Biochemist: The target is elongation factor 1-beta from a Euryarchaeota archaeon: MGKVAVSFRIMPEDVEVDLGAVQRLIRESLGGKVKKLEVKPIAFGLKAVEAIVVVDDASGEMERVEAALGQIPGVGGVEAVEVTLL

The starting binder is a nanobody, numbered sequentially along its chain: QVQLQESGGGLVQAGDSLRLSCAASGRTDSIRTMGWFRQAPGKEREFVAGISWKRDITHYADFVKGRFTISRDNVKNTVYLQMNSLKPEDTAVYYCAALAREIIGGLKYMNYYWGQGTQVTVSS

A model of the two together, with the target as the first chain:
């Protein structure tokens, strides 16, 4: 049982969502598990937050993190786009 | 489960105007943003304009430079693109697109939906 790095794509619910606030809430919720946060353009004039989060591979932690990210105000969708063994 | 139907394309001369329409049907309550993309022959599809479904916040690509205006009618579930001062380089297939939220197993997803496209041709 090891750790994995998961790249999440976190999409705002609408174009007016403050992604700075979303990034702060991600850090507050996940703390040291967050290794990288970056805002990237996508479509429709929207931007998304890409987050690299380290979790335990076999504990259900990835699913709990995914759900927690979806509960952040302003988040419209969460997708795990890459999983890398560490 | 969103269907999009474009209309209003055609052949016009440089300097003319056209208005495109896109009617949404199906699960329209799930839509968060709608907009327009275009694709010229041999080029990649590019963003043109977008509008938020509830708050009328608009975004435009830089090449628009005030020539195009996006608007919507939530009663009709329709988005419009008013294109003024058309140039030959605006010739493309214009696609309506929507970004809709789904919740599956308690998790949030955003899905993209596309229309079939409407041709706009601007002759010099």
């Amino acid at each position: 049982m090891g750790k994995v790095a998961v790249s999440f794509r976190i999409m705002p619910e609408d174009v007016e969502v403050d992604l700075g606030a979303v990034q702060r809430l991600i850090r507050e919720s996940l703390g040291g598990k967050v290794k990288k946060l970056e805002v990237k353009p996508i479509a429709f004039g929207l931007k998304a937050v890409e987050a690299i989060v380290v979790v335990d591979d076999a504990s259900g932690e990835m699913e709990r993190v995914e759900a927690a990210l979806g509960q952040i105000p302003g988040v419209g969708g969460v997708e795990a786009v890459e999983v890398t063994l560490l | 489960q969103v269907q999009l139907q474009e209309s209003g394309g055609g052949l016009v001369q440089a300097g003319d105007s056209l208005r495109l329409s896109c009617a949404a049907s199906g699960r329209t309550d799930s839509i968060r943003t709608m907009g327009w993309f275009r694709q010229a022959p041999g080029k990649e599809r590019e963003f043109v304009a977008g509008i938020s479904w509830k708050r009328d916040i608009t975004h435009y690509a830089d090449f628009v430079k005030g020539r195009f205006t996006i608007s919507r009618d939530n009663v009709k579930n329709t988005v419009y693109l008013q294109m003024n001062s058309l140039k030959p380089e605006d010739t493309a297939v214009y696609y309506c697109a929507a970004l809709a939220r789904e919740i599956i197993g308690g998790l949030k997803y955003m899905n993209y939906y596309w229309g079939q496209g409407t041709q706009v041709t601007v002759s010099s």

Structural biologist: Every structure and change in binding discussed here is a computational prediction, not an observation.

Biochemist: What happens in the first trial, R32G+K108R+Y112D?

Structural biologist: There is a large predicted loss. In the starting binder, Arg32 in CDR1 forms a salt bridge with target Glu13. In CDR3, Lys108 hydrogen-bonds to the target backbone at Gly70, Val75 and Val78, while Tyr112 rests against target Met11 and Phe44. The variant cannot be placed reliably, and no single substitution can be blamed.

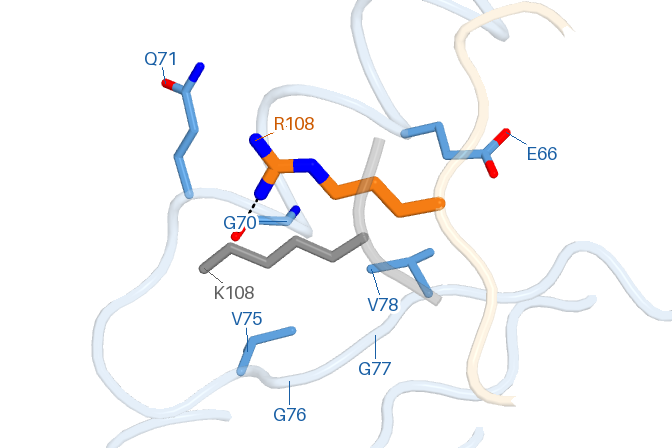
K108R near target Gly70, Val75 and Val78, with the old side chain gray, the new one orange and target residues blue. Each close-up shows one of several predicted models, with close polar atoms joined by dashes; the description keeps to bonds found in a majority of the models.

Biochemist: And R32Y alone?

Structural biologist: Predicted affinity is lower. Tyrosine cannot reproduce the charge pairing with target Glu13, which may be the reason, though the binding geometry is too uncertain to say. The starting sequence remains the working design.

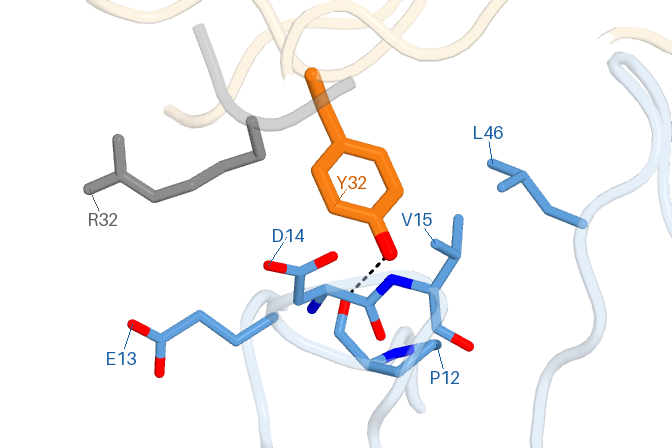
R32Y beside target Pro12, Glu13 and Asp14.

Biochemist: What about L99F in CDR3?

Structural biologist: The modelled interface deteriorates. Binder Leu99 nestles against target Met11 and Phe44. Phenylalanine is also hydrophobic but bigger and more rigid, so it may fit poorly, although there is no dependable structure to confirm that. Leucine stays.

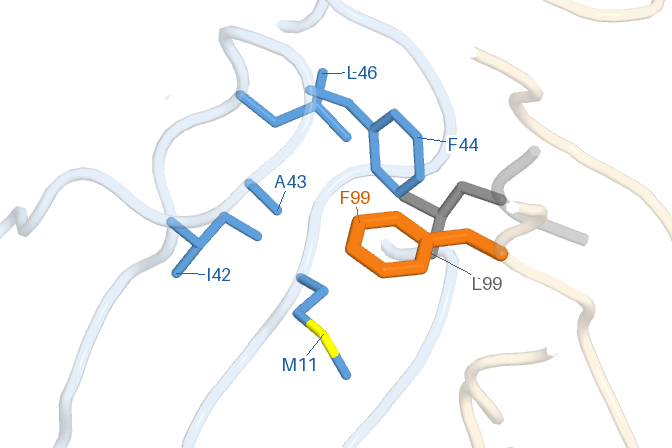
L99F with target Met11, Ala43 and Phe44.

Biochemist: How does T33N+D56G+Y109R fare?

Structural biologist: It is predicted to be harmless, with no clear benefit. In CDR1, binder Asn33 keeps threonine's contact with target Phe44 and adds Leu46. Position 56 in CDR2 has no stable partner either way. In CDR3, Tyr109 only grazes the target, whereas Arg109 forms a salt bridge with target Glu66 and a hydrogen bond to the Val78 backbone. Those contacts bring no net gain here, and the set is not kept.

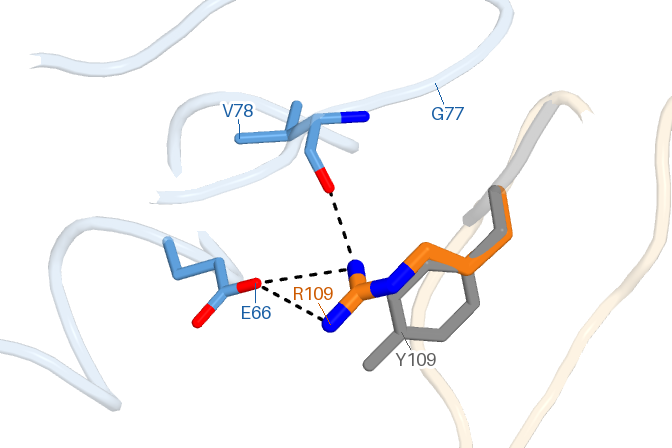
Y109R near target Glu66, Gly77 and Val78.

Biochemist: Does Y112F make a difference?

Structural biologist: Predicted affinity is essentially unchanged. The ring stays against target Phe44 and trades Met11 for Ala43, while binder His59 also reaches Phe44. The hydroxyl seems dispensable, but the working design keeps tyrosine.

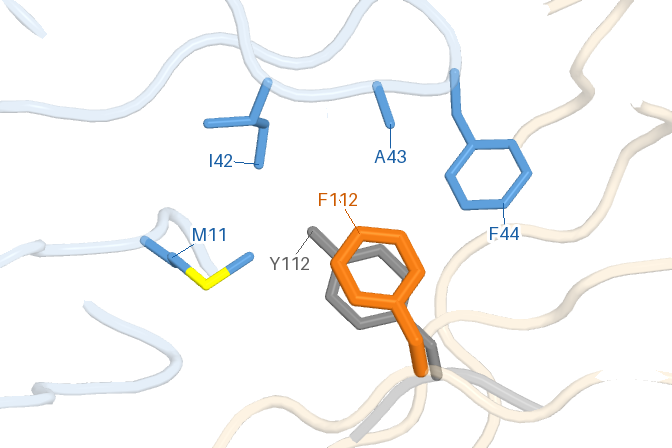
Y112F among target Met11, Ala43 and Phe44.

Biochemist: What does K108V do?

Structural biologist: It is predicted to be very harmful, and no convincing complex emerges. Binder Lys108 lies along target Gly70 and Gly76, with its amino group bonding to the backbone at Gly70 and Val75. Valine has neither the reach nor a side-chain donor, which probably explains the loss. Lysine stays.

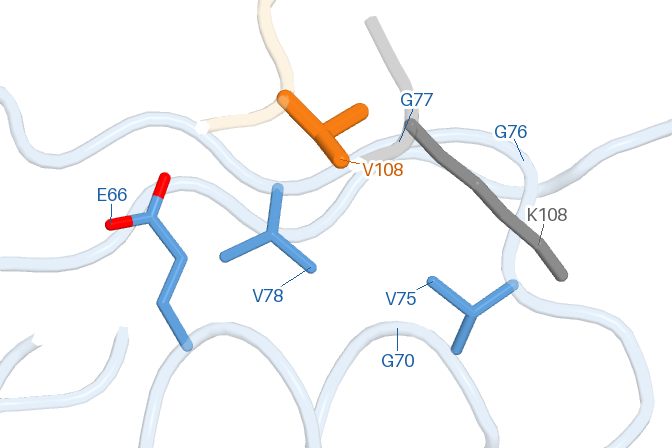
K108V near target Gly70, Val75, Gly76 and Val78.

Biochemist: And T33S?

Structural biologist: The modelled interface deteriorates sharply, so it is dropped. Binder Thr33 touches target Phe44, and serine lacks its methyl group. Less coverage of that ring could matter, but the variant's placement is unreliable, and the known contacts hardly explain so large an effect.

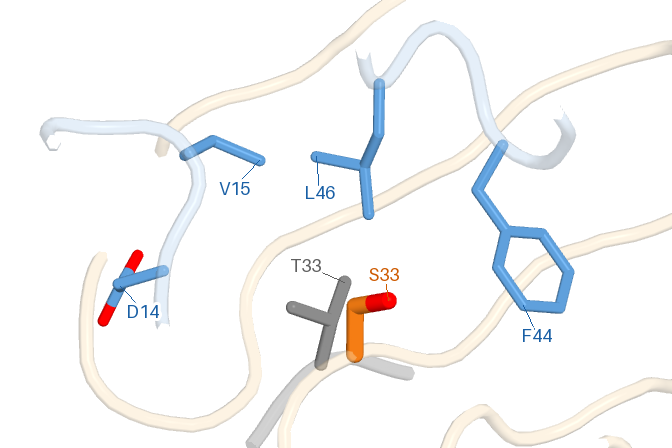
T33S with target Val15, Phe44 and Leu46.

Biochemist: What comes of I57K in CDR2?

Structural biologist: There is no appreciable predicted gain or loss. Lysine lies against target Val15 and Glu16, as isoleucine does, without forming a salt bridge. Its hydrocarbon stem apparently does the same job. The working design retains Ile57.

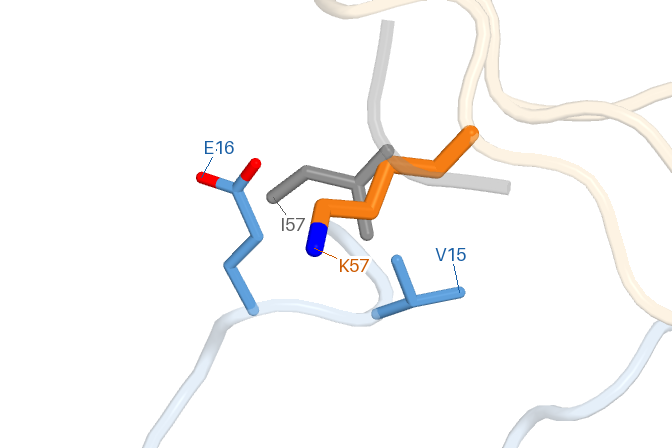
I57K beside target Val15 and Glu16.

Biochemist: How about R101M in CDR3?

Structural biologist: That is predicted to be harmless, though it is not adopted. Methionine preserves the contact with target Gly76 but gives up arginine's salt bridge to target Glu13, and binder Arg32 loses its own bridge to Glu13 too. These charge pairs seem to contribute little, so a lost bridge may not fully explain R32Y.

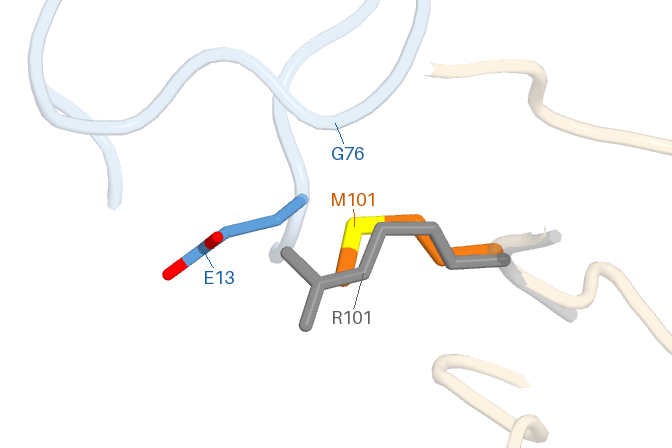
R101M with target Glu13 and Gly76.

Biochemist: What happens with T33F?

Structural biologist: The modelled interface improves. Where threonine meets only target Phe44, phenylalanine also spreads over Glu13, Asp14, Val15 and Leu46. Binder His59 gains contact with Phe44, while binder Ala97 loses it and Ile57 leaves target Glu16. The ring plausibly fills space between the target's acidic loop and its Phe44 loop. This becomes the working design.

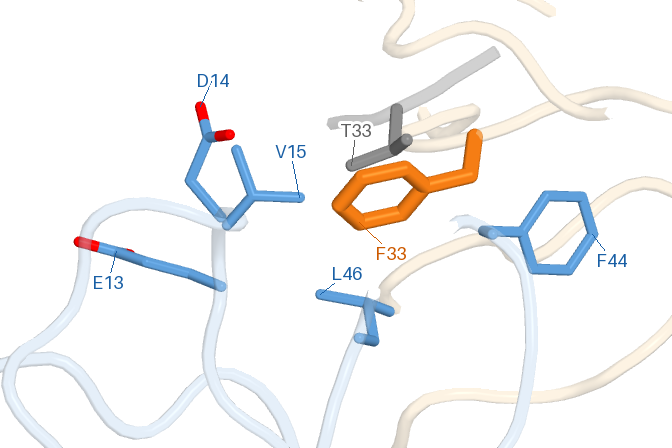
T33F among target Glu13, Asp14, Val15, Phe44 and Leu46.

Biochemist: And H59Y in CDR2, on that background?

Structural biologist: Predicted affinity is higher. Histidine touches target Phe44 and Gly45, whereas tyrosine covers Val15, Gly45 and Leu46 and hydrogen-bonds to the Phe44 backbone. A longer aromatic with a polar tip seems to suit this hydrophobic patch with its accessible backbone. Elsewhere in the binder, framework Phe47 meets target Gly45, Ser52 bonds to target Asp14, and Ile57 regains target Glu16. Tyr59 is carried forward.

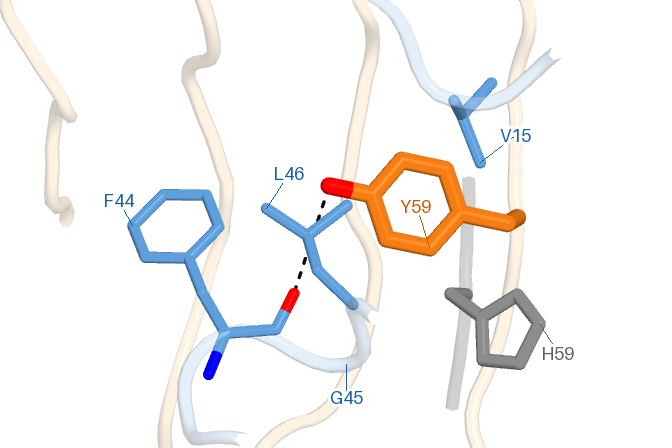
H59Y with target Val15, Phe44, Gly45 and Leu46.

Biochemist: What is the effect of R55S, also in CDR2?

Structural biologist: It brings a predicted gain. Binder Arg55 pairs with target Glu16 in the starting design, but by now only brushes Asp14 and Glu16. Serine hydrogen-bonds to Asp14 through both its hydroxyl and its backbone. Binder Ser52 exchanges its Asp14 bond for one to the target's Val15 backbone, and binder Phe33 reaches target Pro12. A small polar residue probably lets the loops settle closer. Ser55 joins the working design.

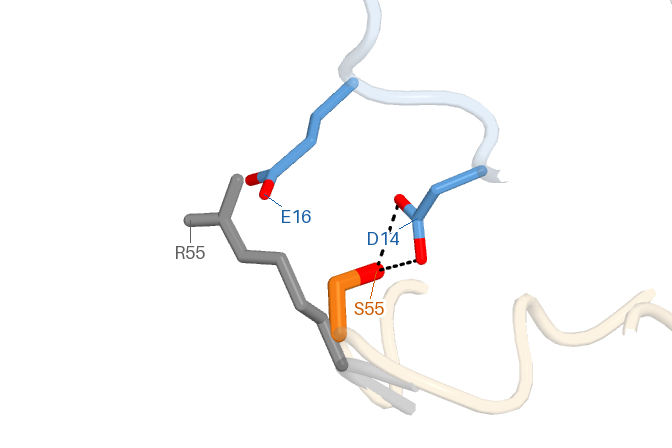
R55S beside target Asp14 and Glu16.

Biochemist: How does F33V+S52N+I57T turn out?

Structural biologist: Predicted affinity is much lower. Binder Val33 touches only target Phe44, giving up the ring's broad coverage. Asn52 bonds to target Asp14 and Thr57 to target Glu16, but both lose Val15. Binder Ser55 loses its bonds to Asp14, and target Glu13 swaps a salt bridge with binder Lys54 for one with Arg32. The new polar contacts apparently cannot replace the close fit, though the substitutions' effects are inseparable. None is kept.

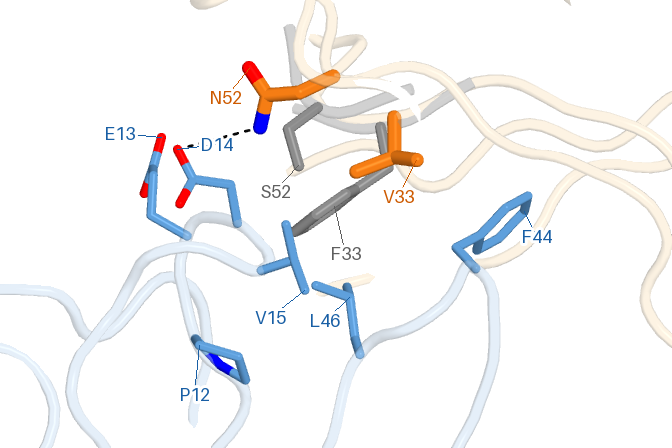
F33V and S52N near target Asp14, Val15, Phe44 and Leu46.

Biochemist: And F33H+S55N+R101N?

Structural biologist: The set is predicted to be very harmful. Binder His33 holds target Asp14, Phe44 and Leu46 but loses Pro12, Glu13 and Val15. Asn55 bonds to target Glu16 instead of Asp14, and Asn101 scarcely reaches target Gly76. Binder Arg101 and Lys54 no longer bridge to Glu13, and Ser52 trades its Val15 backbone bond for one to Asp14. The grip on the acidic loop seems to loosen, with no one culprit identifiable. The working design stands.

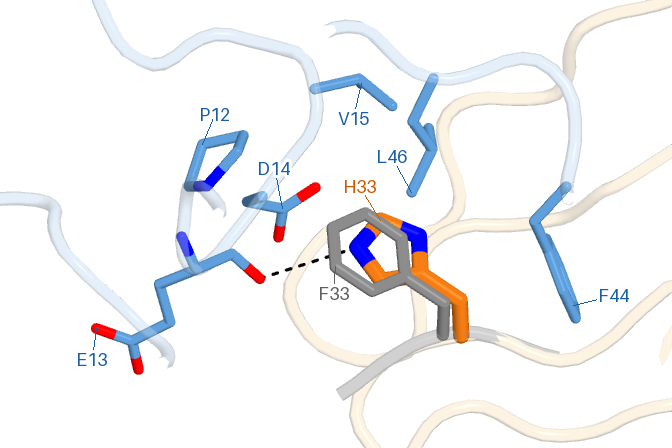
F33H with target Glu13, Asp14, Val15, Phe44 and Leu46.

Biochemist: What about F33Y+R101Q+Y109R?

Structural biologist: Together they are predicted to be helpful. Binder Tyr33 keeps much of the ring's coverage and adds hydrogen bonds to the target backbone at Pro12 and Asp14. Gln101 gives up the Glu13 salt bridge but bonds to the target's Gly76 backbone. Arg109 again engages target Glu66 and the Val78 backbone, and binder Ser52 regains its bond to Asp14. The added backbone bonds may explain the gain, but credit belongs to the set, especially as Y109R appears earlier in a neutral combination. All three enter the working design.

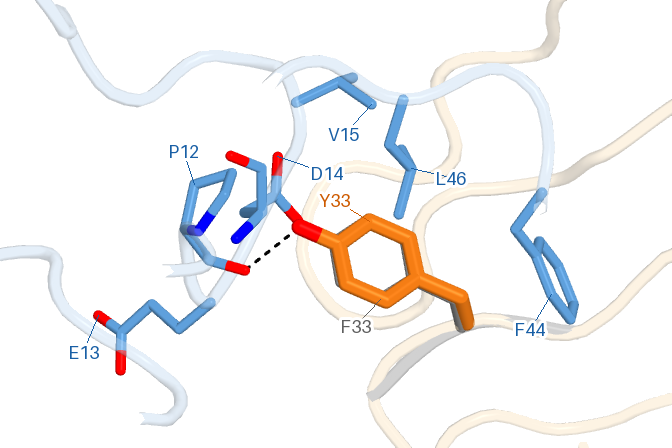
F33Y with target Pro12, Asp14, Phe44 and Leu46.

Biochemist: What does S52N+L107D+Y112S do?

Structural biologist: It produces a large predicted loss, with no trustworthy arrangement of the complex. In the working design, Ser52 bonds to target Asp14 and Val15, Leu107 in CDR3 leans on the target helix at Glu66 and Ala67, and Tyr112 covers target Phe44. Aspartate could be repelled by that acidic helix, serine would remove the ring, and asparagine might crowd its site. Any of these could contribute, and the set is dropped.

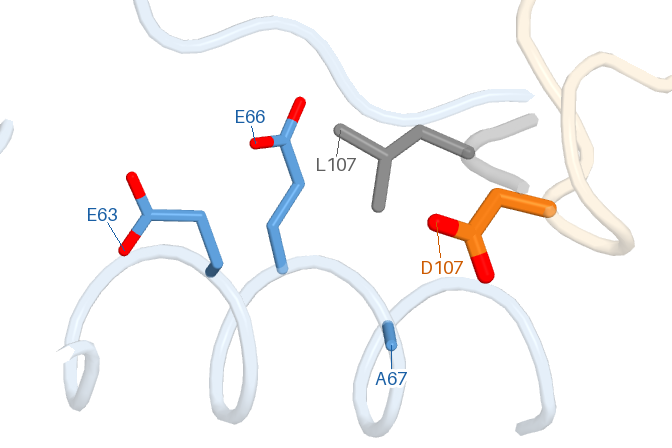
L107D near target Glu63, Glu66 and Ala67.

Biochemist: And A98F in CDR3?

Structural biologist: The modelled interface deteriorates severely. Like alanine, phenylalanine makes only marginal contact with target Phe44. Binder Tyr33 gains target Val15, but hydrogen bonds disappear from binder Ser52 to target Val15, Lys54 to Asp14, and Tyr59 to Phe44. The extra bulk may disturb neighbouring loops. Alanine stays.

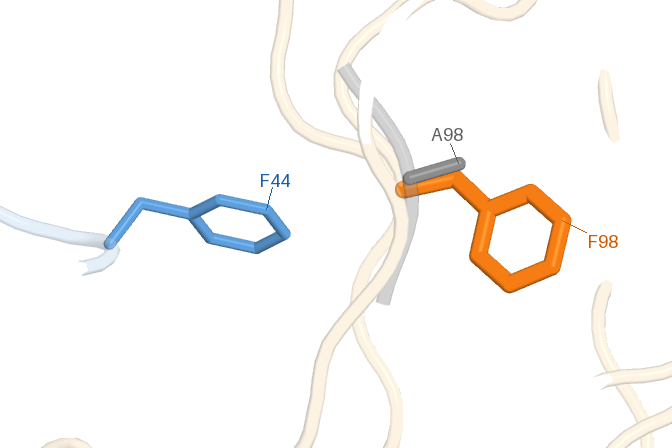
A98F beside target Phe44.

Biochemist: Which design is best overall?

Structural biologist: The one carrying T33Y+R55S+H59Y+R101Q+Y109R. Its interface is confidently modelled, and its predicted affinity is much higher than at the start: QVQLQESGGGLVQAGDSLRLSCAASGRTDSIRYMGWFRQAPGKEREFVAGISWKSDITYYADFVKGRFTISRDNVKNTVYLQMNSLKPEDTAVYYCAALAQEIIGGLKRMNYYWGQGTQVTVSS

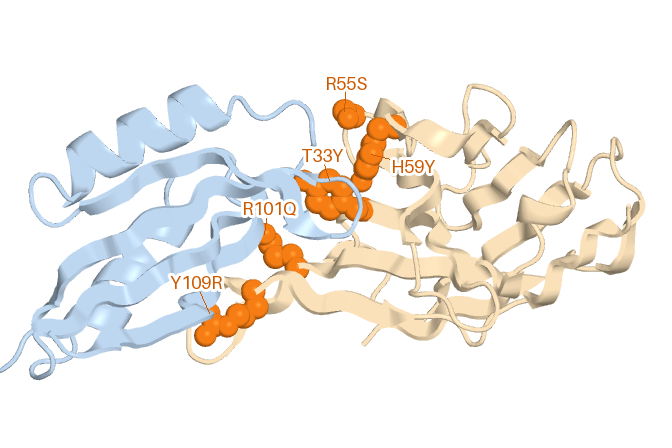
The whole final complex, with the target pale blue, the binder pale orange and side chains that differ from the start as orange spheres.

Biochemist: So what does this target want from a binder?

Structural biologist: The predictions favor a hydrophobic enclosure around target Phe44, built from binder Tyr33, framework Phe37 and Phe47, Ala97, Leu99 and an aromatic at 112. Leu99 and Met110 also cover target Met11. Binder position 33 does best with a large ring, phenylalanine or tyrosine, and position 59 with tyrosine, both linking the Phe44 loop to the acidic loop.

Around target Asp14 and Val15, they favor small hydrogen-bonding residues at binder positions 52 and 55, while 57 accepts isoleucine or lysine. Along the target's helix and neighbouring strand, the best design uses Leu107 for nonpolar contact and Lys108 for backbone bonds, with Gln101 and Arg109 supported only as part of a set.

In the binder, the predictions argue against phenylalanine at 98 or 99, serine at 33, tyrosine at 32 and valine at 108. Less certainly, they discourage an acid at 107 or losing the ring at 112. Although this surface is acidic, close fit and backbone hydrogen bonds appear to count for more than added positive charge.